A Four-Helix Minibinder on a Winged Helix-Turn-Helix Regulator

The target was a winged helix-turn-helix transcriptional regulator from Eubacteriales, a member of a broad class of DNA-binding proteins; the sequence used may be one domain of it.

Target sequence: MNWVQEKIKDYYAVWLGIDRAYEEWASARHITSHTLFVLYGVWQNNGHSTQKQICEQWCMPKQTVHTILKSLQERDMLEIRPLPTDRRNKEIRFTSSGREFADQILGELFSLEETVMVQMGETQCEQMIKSGHLFLELFQKNMKKGN

The binder was a minibinder of 94 residues, built from four helices.

Starting design: SEEEDREEAMRSLRKLIRESERLVRENPEAAIFVLFRLIKSLLLYTFDSEEMKREAYRIYDKFAGGGADPAHVIKLVKEAIELIEKVIERLARM

This is the structural model for those sequences.
């Protein structure tokens, strides 16, 4: 066993561990992390989106997104309408209640993320981002060579 | 439609199982990558079931806390596949 296999495992475990941390944070607030990310996507786009955009932004299966959107609609947080030009795609908009909820919960999340980044410090944050970009660049370069 | 999307999900999960089993059989060293993909998929499809989500996290805990030994990781791959089969059964009942 060489060190590379252990680092690949550690990289995957950190990735999934961060996902779990977001889920635990969201669960304490009675939603799922996947729902939180959908709310962020709609919020980021000035309170509206489409089902297709949500699936693409988060690389989520259509079935998963349908379940989340249906739940949010049932909670009176979203209005959902078929698009006139593409009946398989749905227009998504916050209700007043949904926007208020999103502003509050995302504000709390952003505050937590800011605290974390400040505690890591500028140097560590820069190194984290630089390493992430390097990994991505090398992955894409070698993916194309391997076809 | 919801039914068409559910059927697509089931087909994708069945394909993931077949590919995962083949890759591990042909190349045990790939088990780490296979398990990563299986856990990611589990978290996407169990998000709305507290029981299944707990099962997925138990597999993750063993993965994160264990080493990269192929025999250990392959054992976890089998556990993850069993859980994906339950996800497929759940989707079929909806």

The starting design laid helices 2 and 3 against a largely nonpolar strip of the target. On helix 2, the binder's F36 packed on the target's Y12, W15 and L16, with I32 and I39 beside it. On helix 3, the binder's Y60 packed on the target's A13, L16, G17 and R20 and hydrogen-bonded to the backbone of A13 and G17, while F63 covered K9, Y12 and L16. In the loop between these helices, F47 lay among the target's T32, H34, T64, T67 and I68. Charged pairs ringed the edge: the binder's E2 with K70, K53 with E23, and D61 with R20. The structures and the outcomes described here all come from computer models, and no experiment has yet checked any of them.

The first mutant carried E8K + F36V + Y45W. In the starting design, E8 on helix 1 only grazed the target's K62, F36 sat on Y12, W15 and L16, and Y45 at the end of helix 2 packed on P61. The mutant came out behind in the prediction, and the starting design stayed the incumbent. The model gave no dependable placement for any of the three new side chains. One possible reason is that valine is too small to fill the space phenylalanine held against the aromatic residues, though the other swaps may have contributed.

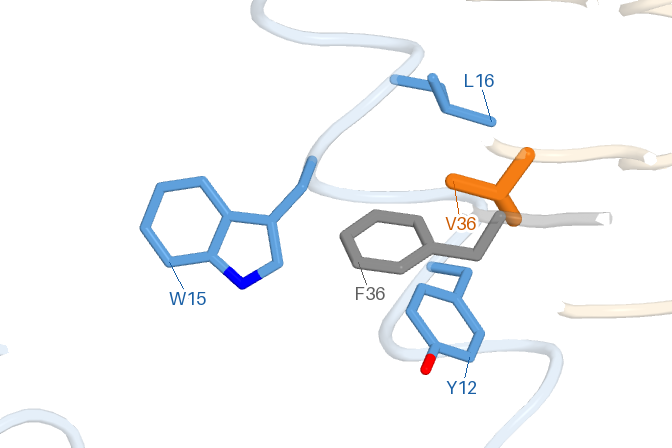
Close-up of F36V, with the old side chain in gray, the new one in orange and the target's Y12, W15 and L16 in blue. Each close-up shows one of several predicted models, with close polar atoms joined by dashes; only those that persist from model to model count as bonds in the text.

The next mutant combined D5R + D61F + A64R. The binder's D5 packed on the target's K62 and Q63 and paired with R88; D61 formed a salt bridge with R20; A64 made a backbone hydrogen bond to K9. In the prediction the mutant came out level, so the incumbent was kept. R5 turned to H66, with a hydrogen bond and packing, F61 packed on R20 without the salt bridge, and R64 kept its backbone bond while adding contact with A13. The new contacts probably made up for the lost charge pairs.

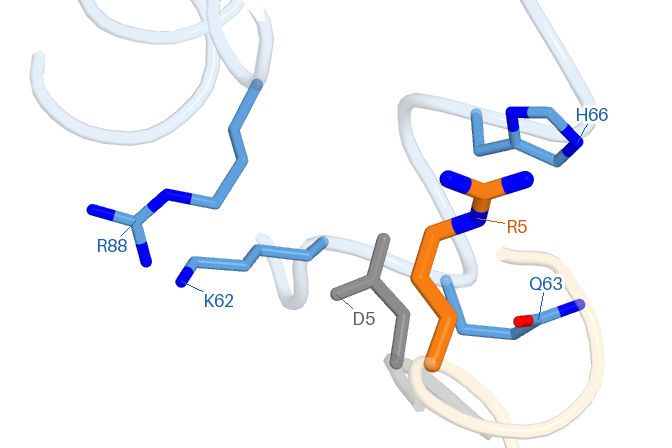
Close-up of D5R, with the target's K62, Q63, H66 and R88.

F36M + F47S + A68F + D69F followed. F36 and F47 had the broad contacts already described; A68, in the loop before helix 4, packed on the target's M1 and made a backbone hydrogen bond to E6, and D69 only brushed M1. This mutant too was predicted to be about equal to the incumbent, which stayed in place. M36 kept only Y12, S47 kept H34 and gained a backbone hydrogen bond to T32, F68 moved to K9, and F69 found no steady partner. Y60 lost its contacts with A13 and its bond to G17, while K40 gained W15. The contacts alone do not show why these changes balanced.

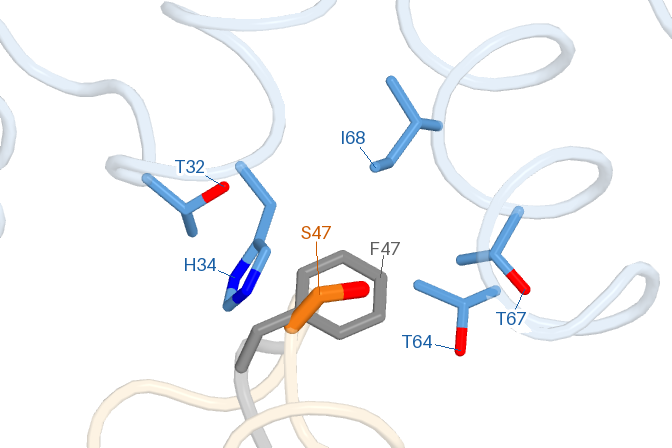
Close-up of F47S, with the target's T32, H34, T64, T67 and I68.

Another mutant joined F36M + F47A + D61Q, touching the same two phenylalanines and the aspartate paired with the target's R20. Its predicted affinity was much the same as the incumbent's, and nothing was carried forward. M36 again held only Y12, A47 kept H34 with a backbone hydrogen bond to T32, and Q61 hardly reached R20. I32 lost K9 and Y12, but E50 gained packing and a hydrogen bond with S27. That polar gain may have offset part of the loss.

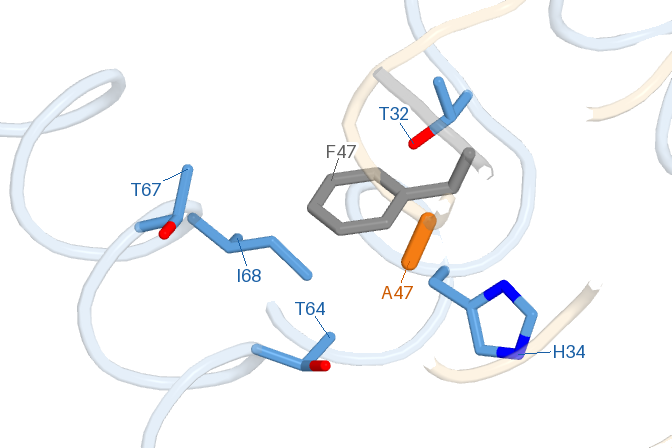
Close-up of F47A, with the target's T32, H34, T64, T67 and I68.

I39Q + K53E came next. The binder's I39 packed on the target's L16 from helix 2, and K53 on helix 3 packed on E23 and formed a salt bridge with it. The mutant drew level in the prediction without displacing the incumbent. Q39 still packed on L16, but E53 now set a negative charge near E23's own. L43 gained contact with D19, while Y60 lost its bond to G17. Charge repulsion would be expected to cost something here, yet the overall outcome showed no clear penalty.

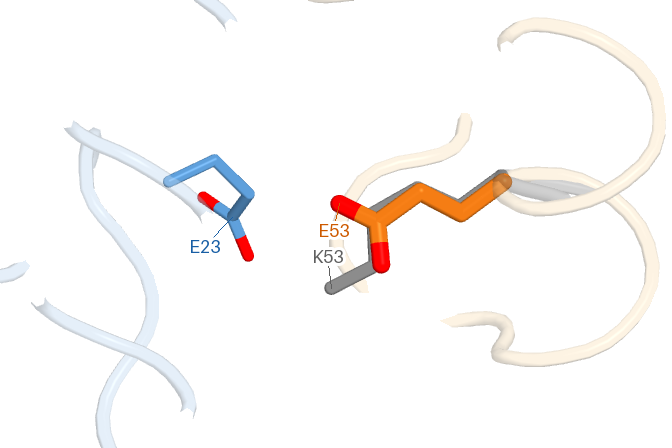
Close-up of K53E, with the target's E23.

The mutant F47Y + Y57V + Y60N altered three aromatic positions. F47 lay among T32, H34, T64, T67 and I68 of the target, Y57 packed on R20 and E23, and Y60 held A13, L16, G17 and R20. The combination was expected to reduce affinity severely, and the incumbent stood. None of the new side chains received a reliable placement. Losing two large tyrosines from helix 3 probably removed much of its packing surface, but the swaps cannot be judged separately.

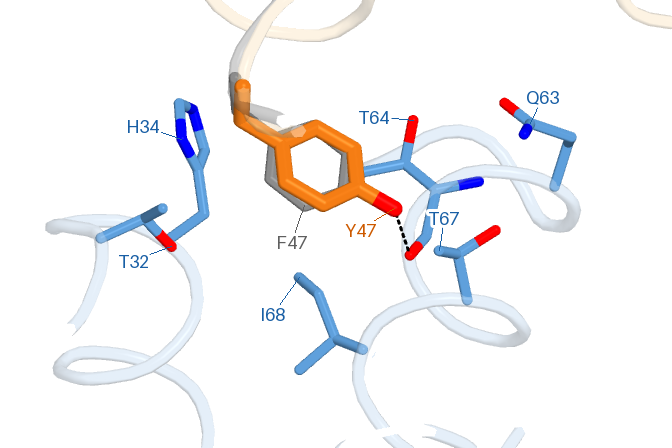
Close-up of F47Y, with the target's T32, H34, Q63, T64, T67 and I68.

L44M + F47H + I84A were then tried together. L44 packed on the target's P61 and made a backbone hydrogen bond to T64, F47 had its usual loop contacts, and I84 on helix 4 had no steady contact with the target. This mutant came out ahead in the prediction and became the new incumbent, carrying all three swaps. M44 preserved both of its predecessor's interactions, and H47 stayed on H34, T64, T67 and I68, giving up T32. Histidine may suit this mixed polar and nonpolar pocket better, though the gain belongs to the set.

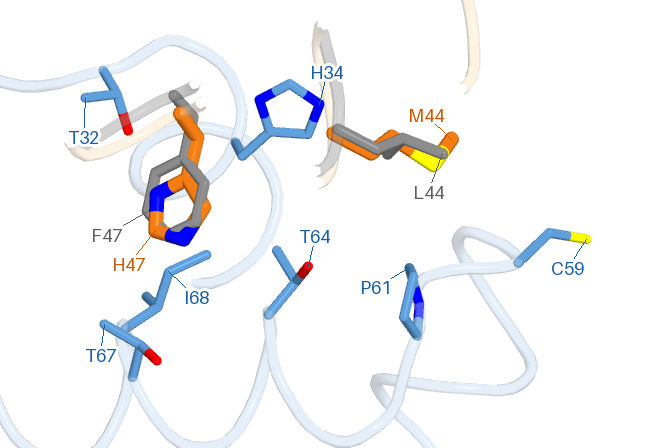
Close-up of F47H and L44M, with the target's T32, H34, C59, P61, T64, T67 and I68.

On that background, E2S + F36V + Y57Q was modelled. The binder's E2 now packed on and hydrogen-bonded to the target's H66 as well as pairing with K70; F36 covered Y12, W15 and L16, and Y57 covered R20 and E23. The mutant fell far behind in the prediction, leaving the incumbent unchanged. No new side chain could be placed with confidence. All three swaps shortened or shrank a contacting residue, which may have weakened the interface at both ends.

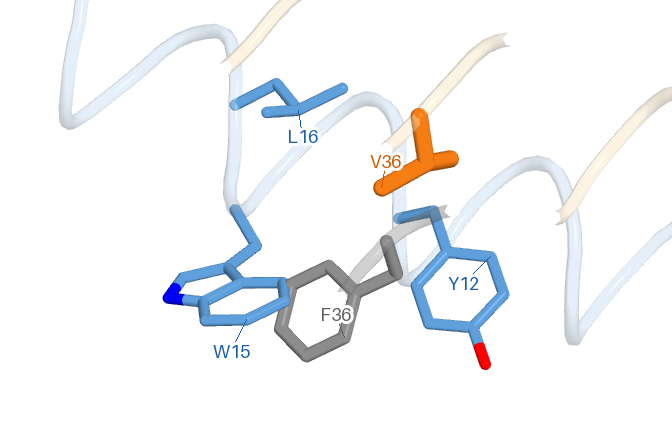
Close-up of F36V, with the target's Y12, W15 and L16.

A further mutant held D5E + E29D + F36L + I39Q. D5 packed on the target's K62 and Q63, E29 on helix 2 grazed Q5, F36 covered Y12, W15 and L16, and I39 packed on L16. Predicted affinity dropped steeply, and the incumbent remained. Yet E5, D29 and Q39 kept their predecessors' contacts, and L36 lost only W15, while A68 gained M1. The contacts do not account for so large a fall.

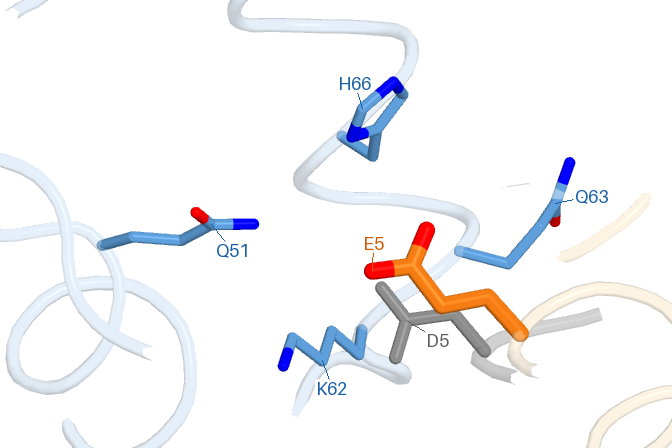
Close-up of D5E, with the target's Q51, K62, Q63 and H66.

E29N + G67T paired two positions at the margin: E29 grazed the target's Q5, and G67, in the loop before helix 4, grazed E6 and K9. The pair was expected to enhance affinity, and both swaps passed into the new incumbent. N29 and T67 touched the same residues as before, just as lightly. The contact pattern therefore offers no clear reason for the gain.

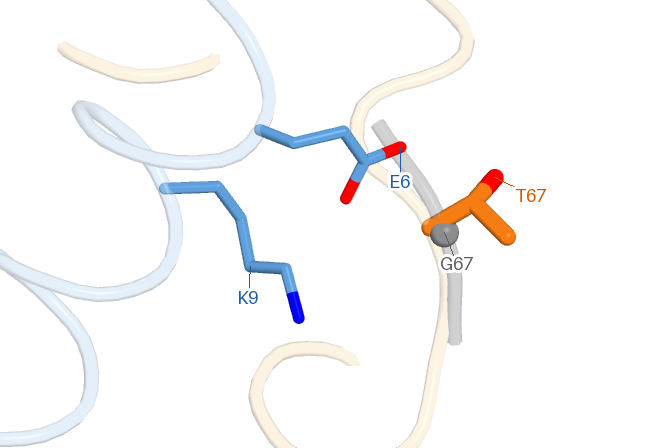
Close-up of G67T, with the target's E6 and K9.

K15E + L23E + I32S + D69E came after. K15 and L23 on helix 1 had no steady contact with the target, nor did D69 in the loop; I32 packed on K9 and Y12. The mutant moved ahead of the incumbent in the prediction and replaced it, with all four swaps retained. E15 and E23 still stood clear of the target, S32 kept Y12 but not K9, and E69 packed on M1 while A68 lost Q5. The longer side chain of glutamate probably helped position 69 reach M1, but that does not isolate the source of the improvement.

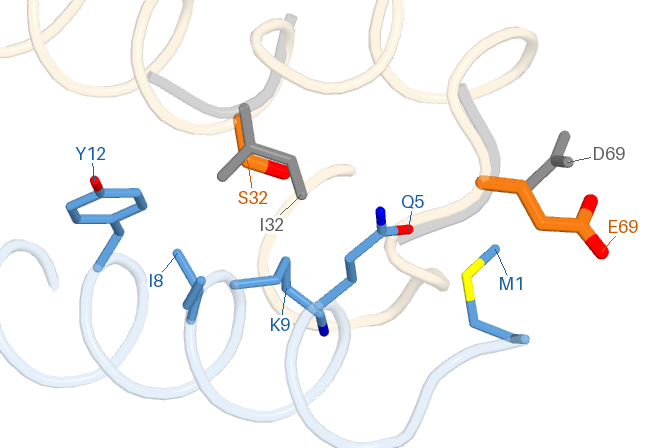
Close-up of I32S and D69E, with the target's M1, Q5, I8, K9 and Y12.

I39S + K40M + H47L + L91I was set against this incumbent. I39 packed on the target's L16; K40 did too, and paired with D19; H47 packed on H34, T64 and I68 and hydrogen-bonded to T67; L91 on helix 4 packed on Q63. The mutant trailed in the prediction, and none of its swaps was kept. S39 and M40 held L16, but the bridge to D19 was gone, L47 shifted to E23, T32 and H34, and I91 lost Q63. The missing charge pair and hydrogen bond may both have counted.

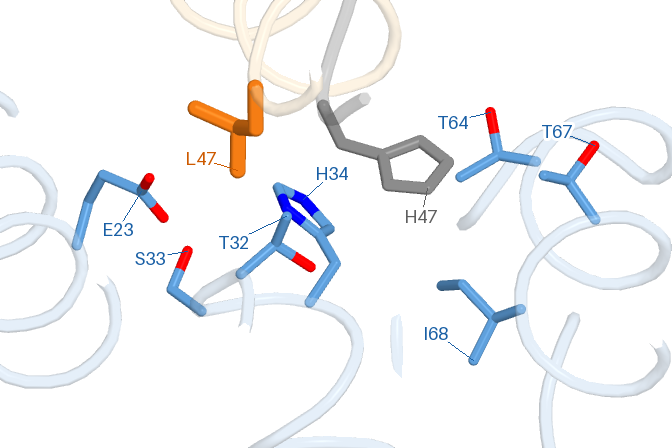
Close-up of H47L, with the target's E23, T32, S33, H34, T64, T67 and I68.

N29Y + H47F + F63Y + T67G returned two positions, 47 and 67, to their starting residues. N29 grazed the target's Q5, T67 grazed E6 and K9, H47 had the contacts just given, and F63 packed on K9, Y12, A13 and L16, with a backbone hydrogen bond to K9. Again the prediction put the mutant behind, and the incumbent held. F47 regained T32 but lost the hydrogen bond to T67, while Y63 lost L16. Tyrosine's added polarity may fit poorly near that leucine.

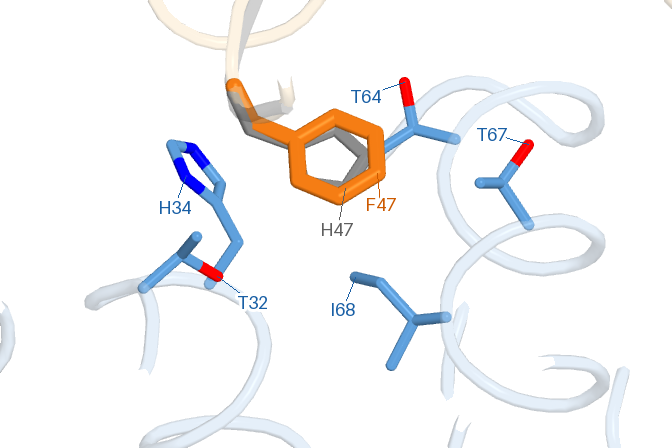
Close-up of H47F, with the target's T32, H34, T64, T67 and I68.

The mutant E2L + E4M + D5K + I39V worked mostly on helix 1. E2 touched the target's H66 and K70, D5 packed on K62 and Q63, E4 had no steady contact, and I39 packed on L16. It was predicted to bind far more weakly than the incumbent, which stayed. L2, M4 and K5 all lacked steady contacts, though V39 held L16; E8 lost its salt bridge with K62, and M44 lost H34 and P61. Removing negative charge beside K62 and K70 probably loosened this edge.

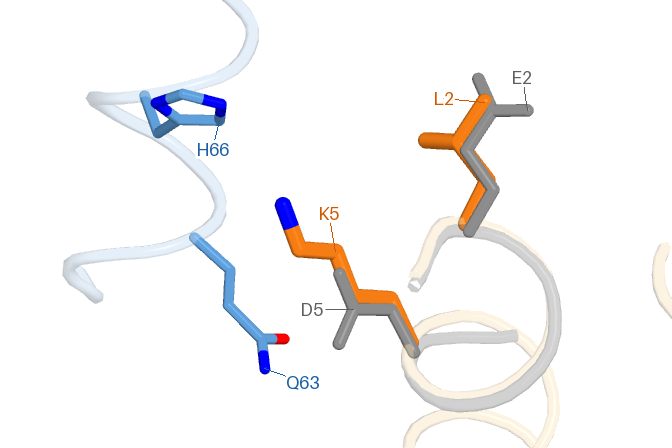
Close-up of D5K and E2L, with the old binder laid onto the new pose and the target's Q63 and H66.

H47R + L91Y changed the loop histidine, which touched the target's H34, T64, T67 and I68, and the helix 4 leucine on Q63. Predicted affinity fell far below the incumbent's, so neither swap was adopted. R47 formed a salt bridge with E23 and packed on T32, Y91 touched nothing steadily, and E2 lost all its contacts with H66 and K70. One new charge pair probably could not repay those losses.

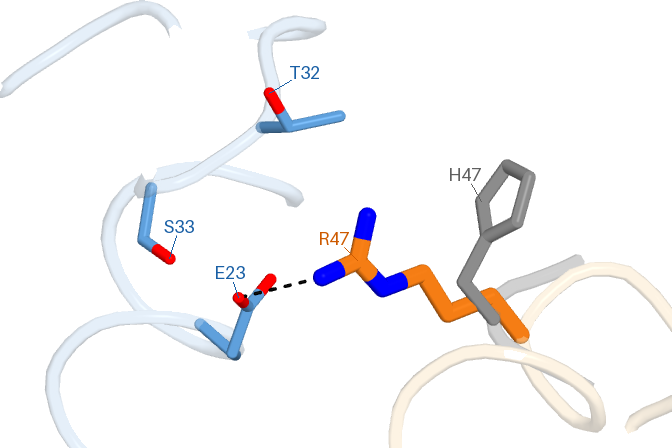
Close-up of H47R, with the old binder laid onto the new pose and the target's E23, T32 and S33.

E15K + S32V + M44N + H47F was modelled next. E15 had no steady contact, S32 packed on the target's Y12, M44 packed on H34 and P61 with a backbone hydrogen bond to T64, and H47 had its established contacts. The mutant matched the incumbent in the prediction without replacing it. V32 regained K9, N44 hydrogen-bonded to H34 and kept P61 and T64, and F47 recovered T32 but lost the bond to T67. The gains and losses plausibly offset one another.

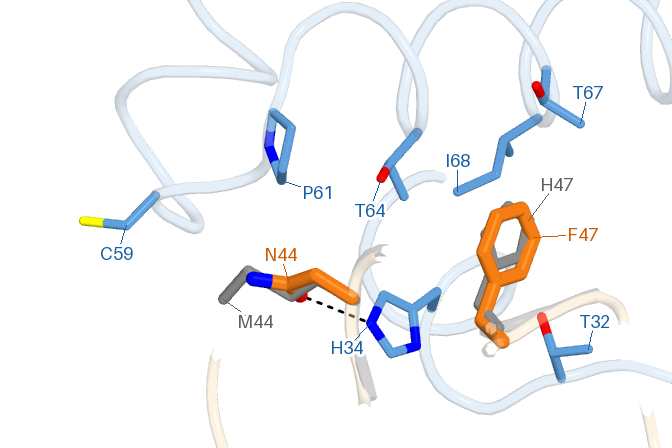
Close-up of H47F and M44N, with the target's T32, H34, C59, P61, T64, T67 and I68.

S12D + A56L + V87A lay on helices 1, 3 and 4, and none of the old residues had steady contact with the target. The mutant came out ahead in the prediction, and its three swaps joined the incumbent. The new residues also stayed clear of the target, while A9 gained Q63 and A68 regained Q5. Any benefit from the swaps was presumably indirect, but the contacts do not show how.

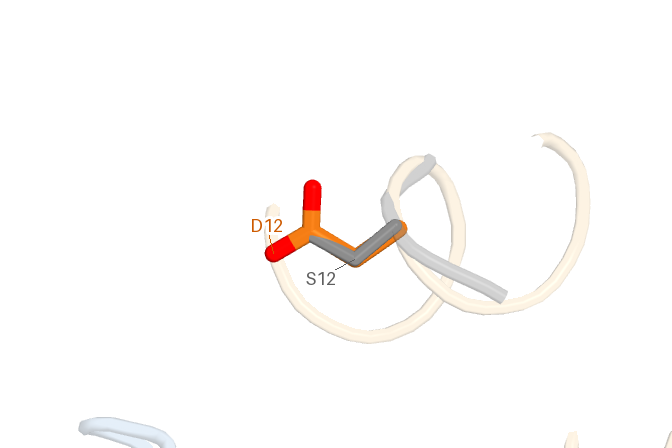
Close-up of S12D, where no target residue is close enough to be drawn.

This last mutant was the best design overall, and its predicted standing was far above that of the starting design.

Final design: SEEEDREEAMRDLRELIRESEREVRENPNAASFVLFRLIKSLLMYTHDSEEMKRELYRIYDKFAGGTAEPAHVIKLVKEAIELAEKAIERLARM

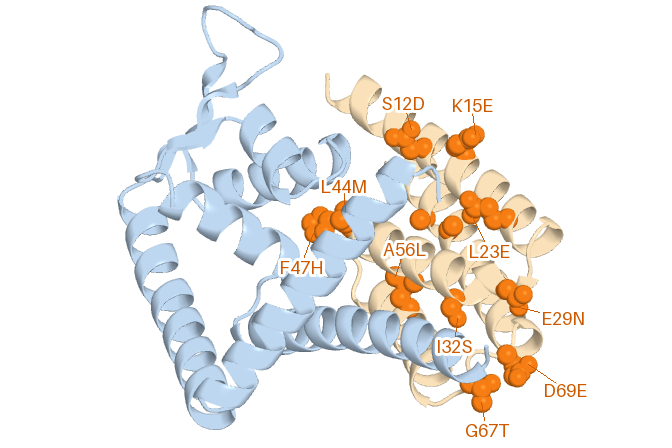
The whole final complex, with the target in pale blue, the binder in pale orange and the side chains that differ from the start as orange spheres.

The predictions favor a binder that covers the target's Y12, W15 and L16 with a large aromatic side chain, as F36 did. Methionine there was tolerated in two mixed mutants, while valine and leucine appeared only in mutants that fell behind. Y57 and Y60 are best kept as tyrosines over the target's A13 to E23 stretch, and F63 as phenylalanine, though no swap at these positions was tested alone. At position 47, beside the target's H34, T64, T67 and I68, histidine was favored; phenylalanine, serine and alanine could draw level in some mixtures, whereas arginine and leucine came with losses. At position 44, methionine or asparagine could serve near P61 and T64. Around the target's K62, H66 and K70, acidic residues at binder positions 2, 5 and 8 look suitable, but arginine at 5 once drew level, and glutamate there came with a large loss. The salt bridges from K53 to E23 and D61 to R20 seem helpful rather than essential. What to avoid, on these predictions, is shrinking several contacting side chains at once or giving up L91's hold on Q63. Swaps away from the contacts also deserve attention, since some of the gains came with them.